Mutations in a minibinder against Butyrivibrio Ap4A hydrolase

The starting design was a 71-residue minibinder, built from four strands and a helix, that sat around the N-terminal strand of diadenosine tetraphosphate (Ap4A) hydrolase from Butyrivibrio. All structures and binding outcomes here were computed, and none was measured.

Target sequence: MEKENMQQIYSVEADSYDCIGCAIAKGELTPPGGTIYESRNIVLAADPEVPIPGFLIITGRRHVNSFSMLYKEEWMEIGEVISKAERAIKNLGLAQEITLVQEERSKHFHIWIFPTKDWMIEKFGRGVSSLRDISRYAMENATGSDWEEVEEAVREIRAEFYKGNYEY

Starting binder sequence: GKMRFQATFTGKSVRIQRVLKTEEGEKRFYVADLEFESDDIEEQIEEVKEYLKKKFGVVNPKFELLEVVPQ

Structure prediction before any mutation:
Amino acid sequence: MEKENMQQIYSVEADSYDCIGCAIAKGELTPPGGTIYESRNIVLAADPEVPIPGFLIITGRRHVNSFSMLYKEEWMEIGEVISKAERAIKNLGLAQEITLVQEERSKHFHIWIFPTKDWMIEKFGRGVSSLRDISRYAMENATGSDWEEVEEAVREIRAEFYKGNYEY
Amino acid sequence: GKMRFQATFTGKSVRIQRVLKTEEGEKRFYVADLEFESDDIEEQIEEVKEYLKKKFGVVNPKFELLEVVPQ
């Protein structure tokens, strides 16, 4: 038997960061396709575990867990970034409908910017109640092709995000 | 916390899957297929360690050989 005809199967066990949001905020992780937008307050990037093209996460840099703990400058910037991200997703045809979600059960503040696609509505139904099932389905059926689509979407969104907008 | 994966090496490539326990038992979720220049398993393992650190922020990944299987 030649080496190339044998599979060597390993179990891998590793410690993770206490807080993935802090790791993202510190730039210790490489999100799929890289970050789209960064400031001293937030990071905008694709979700690292759910391979849905156009699914973005805003992560706050401070370790707080609720919107009410944000400084005014933080939530004002978050609003602007959400608006630009939504426009980019829609202009690219990645989705016509967005669901925004923030849940305090995470230790670290983040907002889902979730792109509702036609297949999601057909298979799981419209609305926030379907997002968990959609995410699980995407994770369970993920392929390398799905992650390639995510990275391409990130590149397209980044380009669209910075197109000729005036700040007002 | 702890993260678990399975890495299946064949020749100069590996399939990496995330392993999670659910109510229905252990499930494996695709993470990546990687290609290597070397066919040396020790060099390949070091590359997978770096990949996991960058993707998931894991530390001290420990690899344990479970099985050698003909393809």

The binder's first and fourth strands flanked the target strand running from Met6 to Ser16, making backbone hydrogen bonds along both edges. Binder Phe9, Ile41, Ile45, Phe63 and Leu65 gathered around target Tyr10. Away from this sheet, binder Phe29 and Tyr30 lay against the target between Met139 and Trp147, while binder Arg18 and Lys27 formed salt bridges with target Glu49 and Glu140, respectively. Each candidate was made from the best design so far, its parent, and compared with it.

The first candidate had asparagine in place of Lys55, a helix residue that grazed target Leu29, Pro32, Pro48 and Trp147. It was predicted to bind more loosely than the parent and was dropped. Asn55 kept only a faint contact with target Pro48, and binder Tyr30 lost its packing against target Trp147. Asparagine was probably too short to reach across this site.

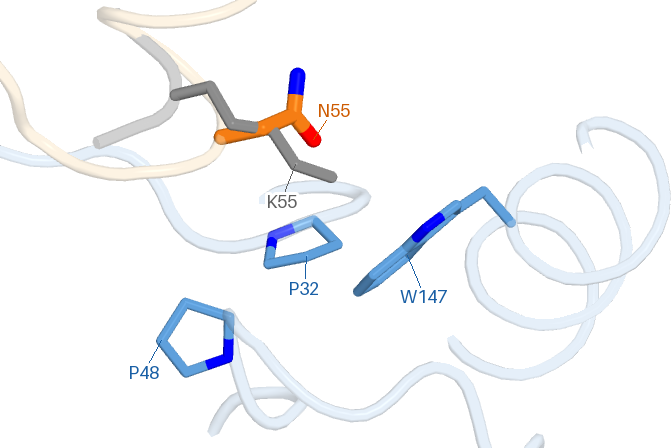
Asparagine in place of binder Lys55 near target Pro32, Pro48 and Trp147, with the old side chain gray, the new one orange and the target's residues blue. Dashes in these pictures mark polar contacts in a single prediction; the text goes by what most predictions agree on, which may be fewer bonds.

Next came tyrosine in place of Val69, whose backbone in the fourth strand paired with target Gln7. The modelled interface became neither stronger nor weaker, so the parent stayed. Tyr69 kept the pairing and leaned on target Ile9, but binder Gly1 lost a hydrogen bond to target Ser16 and binder Thr10 eased off target Gln7. The gain and losses may have cancelled.

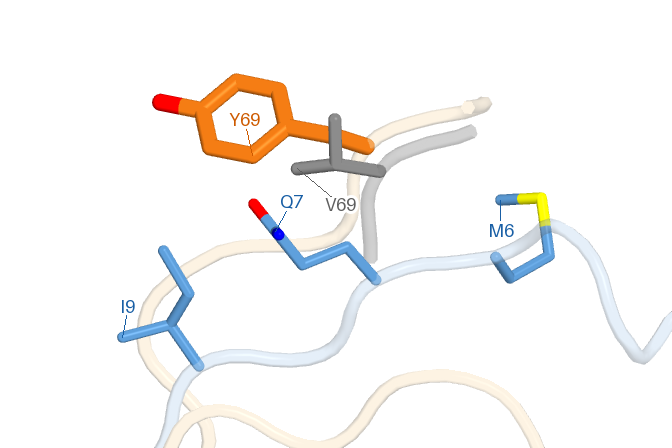
Tyrosine in place of binder Val69, with target Met6, Gln7 and Ile9.

One candidate combined phenylalanine in place of Tyr30, arginine in place of Lys54 and glutamate in place of Val69. Tyr30, on the third strand, had rested against target Ala142, Thr143, Gly144 and Trp147, while the backbones of Lys54 in the helix and Val69 bonded to target Thr30 and Gln7, respectively. The predicted outcome was a decline in binding, and the set was discarded. Phe30 lost the contact with target Ala142 and Arg54 lost its backbone bond, whereas Glu69 stayed paired. Either loss could have mattered, but no mutation could be singled out.

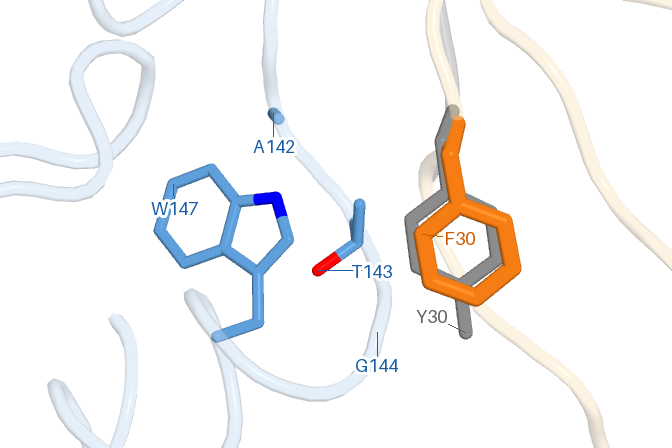
Phenylalanine in place of binder Tyr30, with target Ala142, Thr143, Gly144 and Trp147.

Isoleucine was then put in place of Phe5, a first-strand residue that met target Val12 through both backbone bonding and packing. The complex was predicted to form less readily, and phenylalanine stayed. Ile5 preserved both interactions, so the local contacts did not explain the result. The backbone bond from binder Lys54 to target Thr30 disappeared, hinting that the ring had helped position the helix.

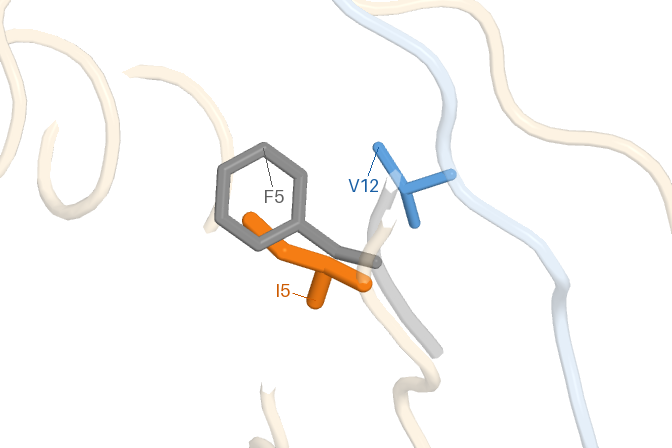
Isoleucine in place of binder Phe5, beside target Val12.

Another candidate carried glutamate in place of Gln6, phenylalanine in place of Tyr30 and histidine in place of Pro61. Gln6, on the first strand, had touched target Ile9, Tyr30 had covered the patch around target Trp147, and Pro61, in a loop, had skimmed target Val12, Glu13 and Ala14. The computed interaction strengthened, and this became the parent.

Glu6 and Phe30 kept their predecessors' contacts, and His61 settled against target Ala14. Nearby, binder Val58 gained packing with target Asp15 and Ser16, and binder Asn60 hydrogen-bonded to that aspartate. A better-seated loop was a plausible cause, although the three mutations were not tested separately.

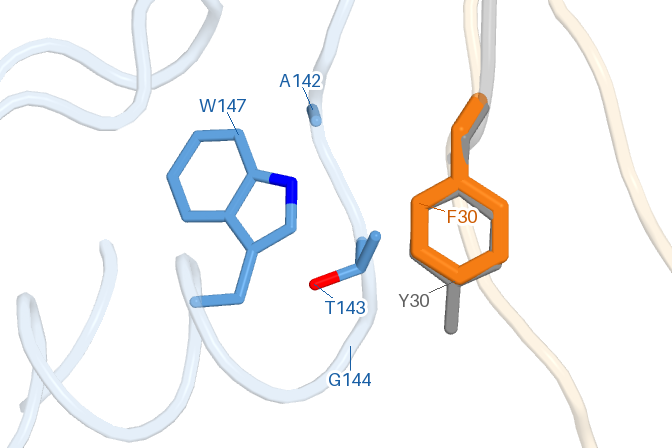
Phenylalanine in place of binder Tyr30, beside target Ala142, Thr143, Gly144 and Trp147.

Tryptophan was tried in place of Met3, which paired with the backbone of target Ala14 and lay against target Ser16. Binding was predicted to be far looser, and the mutation was rejected. The candidate could not be placed on the target with confidence, leaving no contacts to interpret. The bulky indole may not have fitted at this end of the first strand.

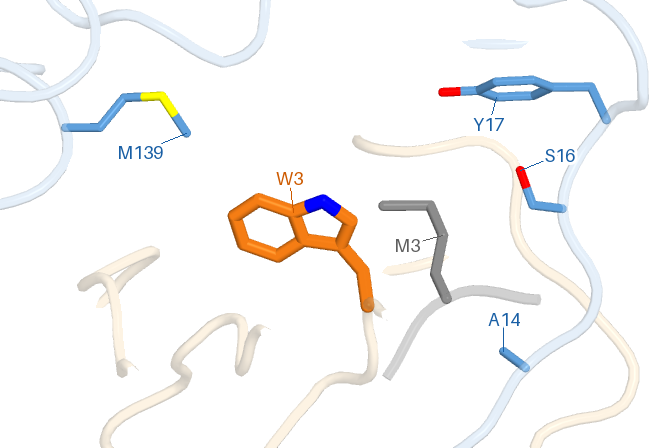
Tryptophan in place of binder Met3, laid onto the parent's pose, with target Ala14, Ser16, Tyr17 and Met139.

The next mutation was glutamine in place of Val68, a fourth-strand residue resting on target Met6. The modelled interface became stronger, and the mutation was carried forward. Gln68 only brushed target Met6, Gln7 and Gln8, while binder Ile41 and Val69 lost packing with target Gln8 and Gln7, respectively. An amide might suit these polar neighbours, but the contacts did not account for the gain.

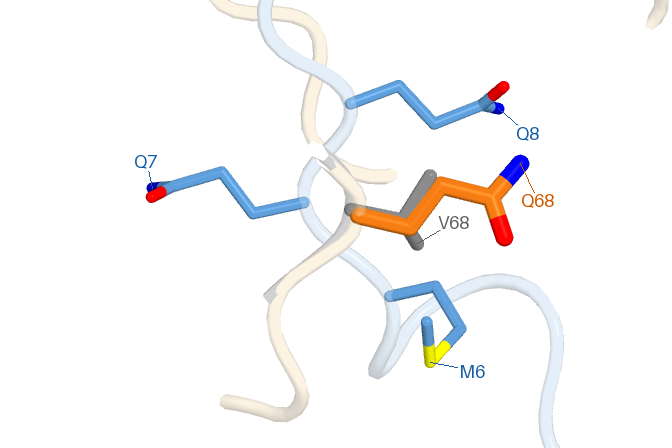
Glutamine in place of binder Val68, with target Met6, Gln7 and Gln8.

Arginine then went in place of Lys55, which in this parent lightly touched target Leu29, Thr30, Pro48 and Trp147. The predicted outcome was a large improvement in binding, making this the new parent. Arg55 hydrogen-bonded to the backbone of target Pro48 and lay against target Trp147. Binder Thr8, Lys53 and Phe56 gained contacts with target Ile9, Tyr17 and Glu49, respectively, though binder Met3 and Val58 drew away from target Ser16.

Arginine's long side chain ends in a flat guanidinium group that can donate hydrogen bonds while resting on an aromatic ring. That combination probably let it bridge a site that lysine engaged loosely and asparagine hardly reached.

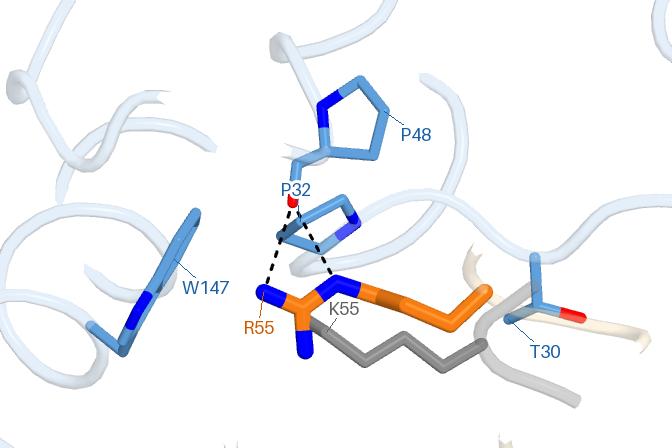
Arginine in place of binder Lys55, with target Thr30, Pro32, Pro48 and Trp147.

Lysine was placed at the fourth-strand position of Glu67, which paired with and packed against target Ile9. The complex was expected to form about as readily, and the parent was retained. Lys67 made the same contacts despite the reversed charge, suggesting that charge mattered little here.

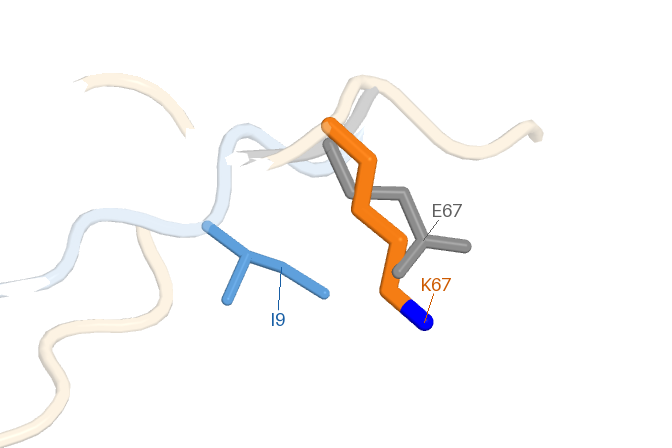
Lysine in place of binder Glu67, beside target Ile9.

A further candidate had phenylalanine in place of Ile45, leucine in place of Phe56 and methionine in place of Pro70. The helix residues Ile45 and Phe56 had contacted target Tyr10 and Glu49, respectively, and Pro70, ending the fourth strand, had contacted target Met6. The computed interaction weakened sharply, and none of these mutations was kept.

Phe45 still met target Tyr10 and Met70 reached target Met1 and Met6, but Leu56 only grazed target Glu49 and its surroundings. Binder Leu65 and Gln71 lost packing with target Gln8 and Asn5, despite added contacts from binder Arg55 and His61. Crowding at position 45, the missing ring at 56 or the loss of proline's rigidity could each have contributed.

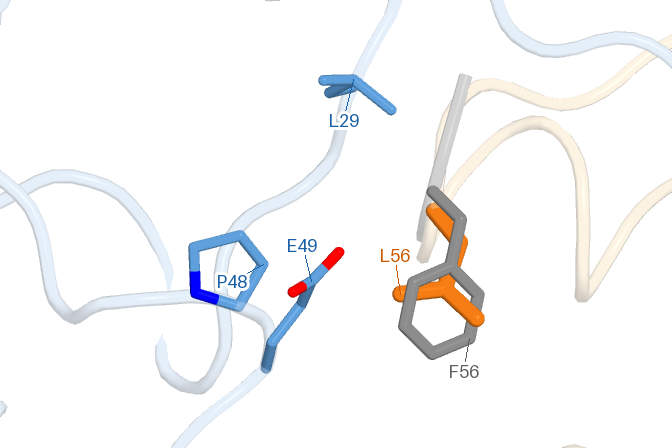
Leucine in place of binder Phe56, with target Leu29, Pro48 and Glu49.

Threonine was tested in place of Lys2, a first-strand residue that lay against target Glu13 and formed a salt bridge with target Asp15. Predicted binding was on par with the parent, which stayed. Thr2 made only glancing contacts from target Glu13 to Ser16, so the salt bridge apparently contributed little, as is common for ion pairs exposed to water.

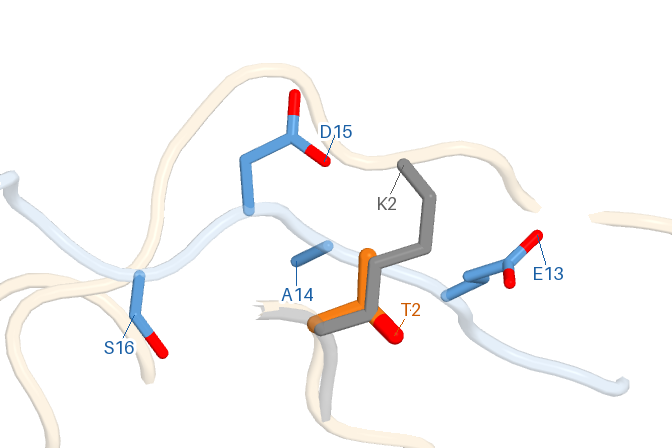
Threonine in place of binder Lys2, with target Glu13, Ala14, Asp15 and Ser16.

Then came methionine in place of Leu65, which reached from the fourth strand to target Gln8 and Tyr10. The modelled interface was about as strong, and leucine was retained. Met65 held on to target Tyr10 but gave up target Gln8, which binder Ile41 and Gln68 now touched, perhaps in compensation.

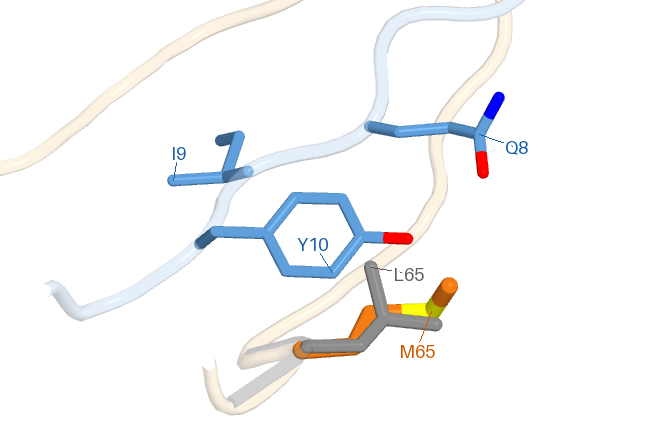
Methionine in place of binder Leu65, with target Gln8, Ile9 and Tyr10.

In the helix, leucine went in place of Lys53, which rested on target Tyr17. The prediction was essentially no change in binding, and the parent stood. Leu53 met the same ring, and binder Ile41 gained contact with target Gln8. Lysine's hydrocarbon stem had probably been supplying similar packing already.

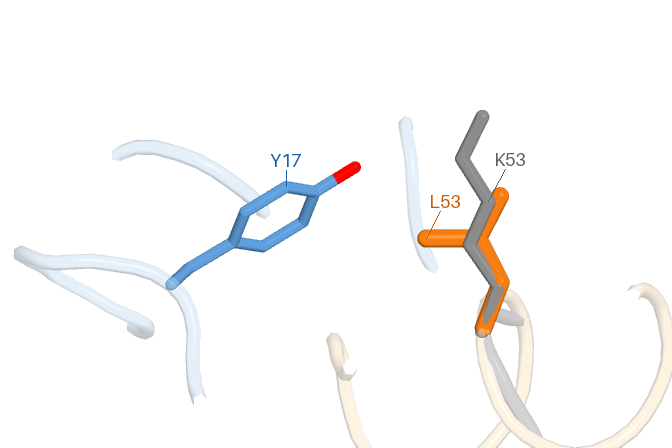
Leucine in place of binder Lys53, beside target Tyr17.

Alanine was tried in place of Val59, a loop residue that bonded to the backbone of target Asp15 and leaned on target Tyr17. The complex was predicted to form about as readily, and the mutation was not adopted. Ala59 kept the backbone bond, but both it and binder Lys53 lost packing with target Tyr17, as did binder Thr8 with target Ile9. Those contacts therefore seemed dispensable.

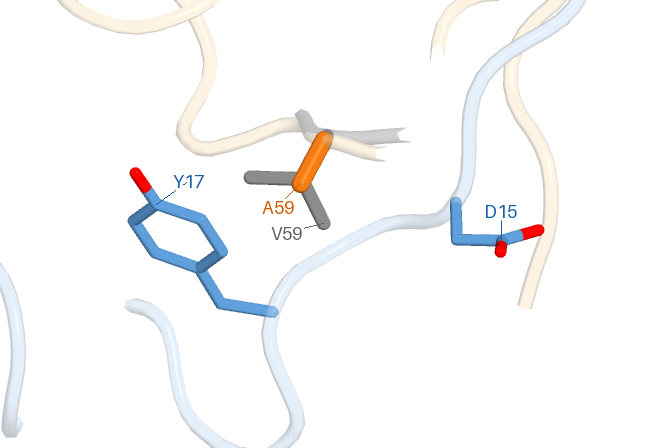
Alanine in place of binder Val59, with target Asp15 and Tyr17.

Another combination put tyrosine in place of Ala7, glutamine in place of Phe63 and leucine in place of Val69. Within the sheet, Ala7 and Val69 had paired with target Tyr10 and Gln7, respectively, and Phe63 had covered target Tyr10 and Val12. The computed interaction weakened, and the parent remained.

The backbone bonds survived and Tyr7 packed against target Tyr10 and Val12. However, binder Gln63 and Phe5 lost that valine, and binder Pro70 lost target Met6. A polar amide and a bulky new ring may have disturbed the hydrophobic cluster, though the individual effects were unresolved.

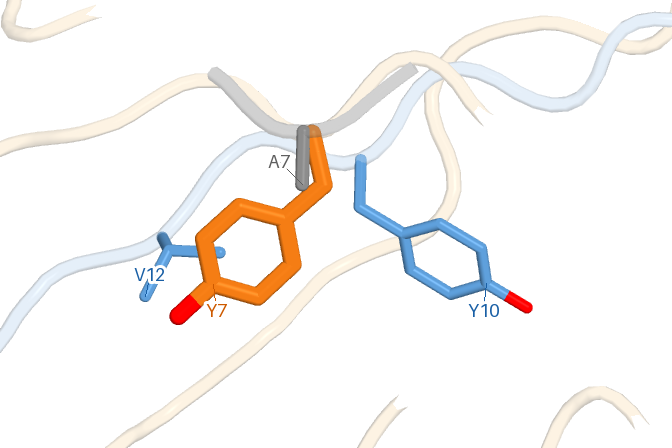
Tyrosine in place of binder Ala7, with target Tyr10 and Val12.

The next candidate had glutamine in place of Met3, valine in place of Ala7 and alanine in place of Glu67. These strand residues had paired with target Ala14, Tyr10 and Ile9, respectively, with Glu67 also packing against its partner. The predicted interface was neither stronger nor weaker, so the parent stayed. The backbone pairings persisted, Gln3 hydrogen-bonded to target Ser16, and Val7 touched target Val12. Packing lost at binder positions 5, 41, 65 and 67 may have offset those gains.

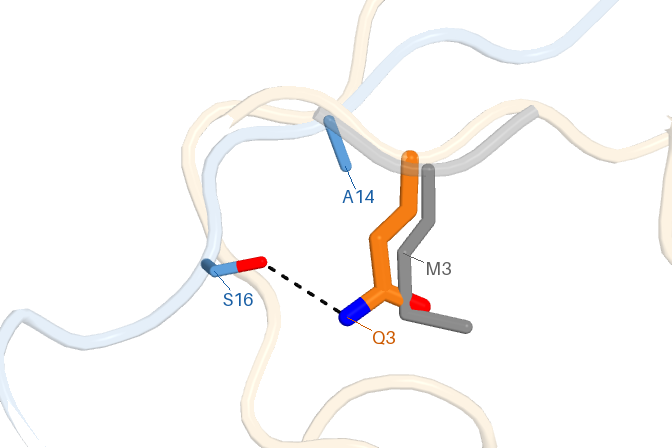
Glutamine in place of binder Met3, with target Ala14 and Ser16.

Tyrosine was put in place of Thr10, a first-strand residue just within reach of target Met6 and Gln7. The modelled interaction persisted at about the same strength, and threonine was kept. The new ring lay against target Asn5, Met6 and Gln7, but covering more of this end of the strand apparently brought little benefit.

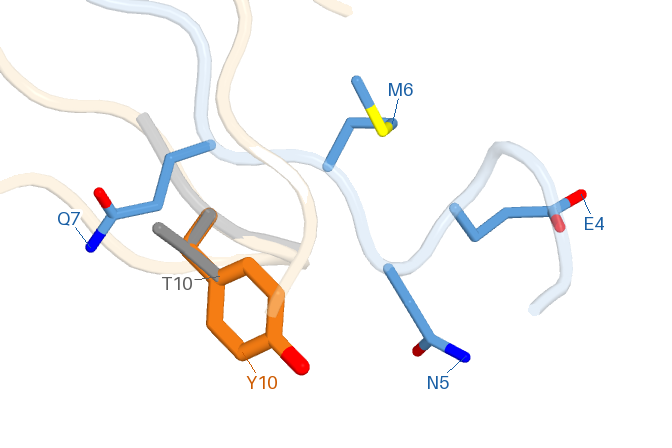
Tyrosine in place of binder Thr10, with target Glu4, Asn5, Met6 and Gln7.

The best design overall carried Glu6, Phe30, Arg55, His61 and Gln68, and was predicted to bind far better than the start. Its interface was modelled with confidence, and in this structure binder Gln68 rested on target Met6 and hydrogen-bonded to target Gln8, a possible reason for its earlier benefit.

Final binder sequence: GKMRFEATFTGKSVRIQRVLKTEEGEKRFFVADLEFESDDIEEQIEEVKEYLKKRFGVVNHKFELLEQVPQ

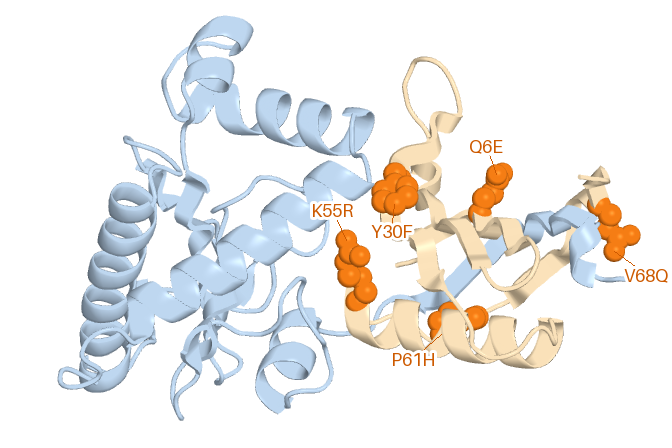
The whole final complex, with the target pale blue, the binder pale orange and the side chains that differ from the start as orange spheres.

For this target, the predictions favored a binder that paired with both edges of the N-terminal strand and enclosed target Tyr10 and Val12 in hydrophobic side chains, here binder Phe5, Phe9, Ile41, Ile45, Phe63 and Leu65. The clearest preference was for arginine at binder position 55, bridging target Pro48 and Trp147. Glutamine was favored at 68, while Glu6, Phe30 and His61 were supported only as a group. Binder positions 2, 10, 53, 59, 65, 67 and 69 each tolerated a single mutation without predicted gain.

The predictions argued against a short polar residue at binder position 55, tryptophan at 3 and isoleucine for the ring at 5. Less directly, they cautioned against giving up the rings at 56 and 63, or losing the backbone bond from binder position 54 to target Thr30.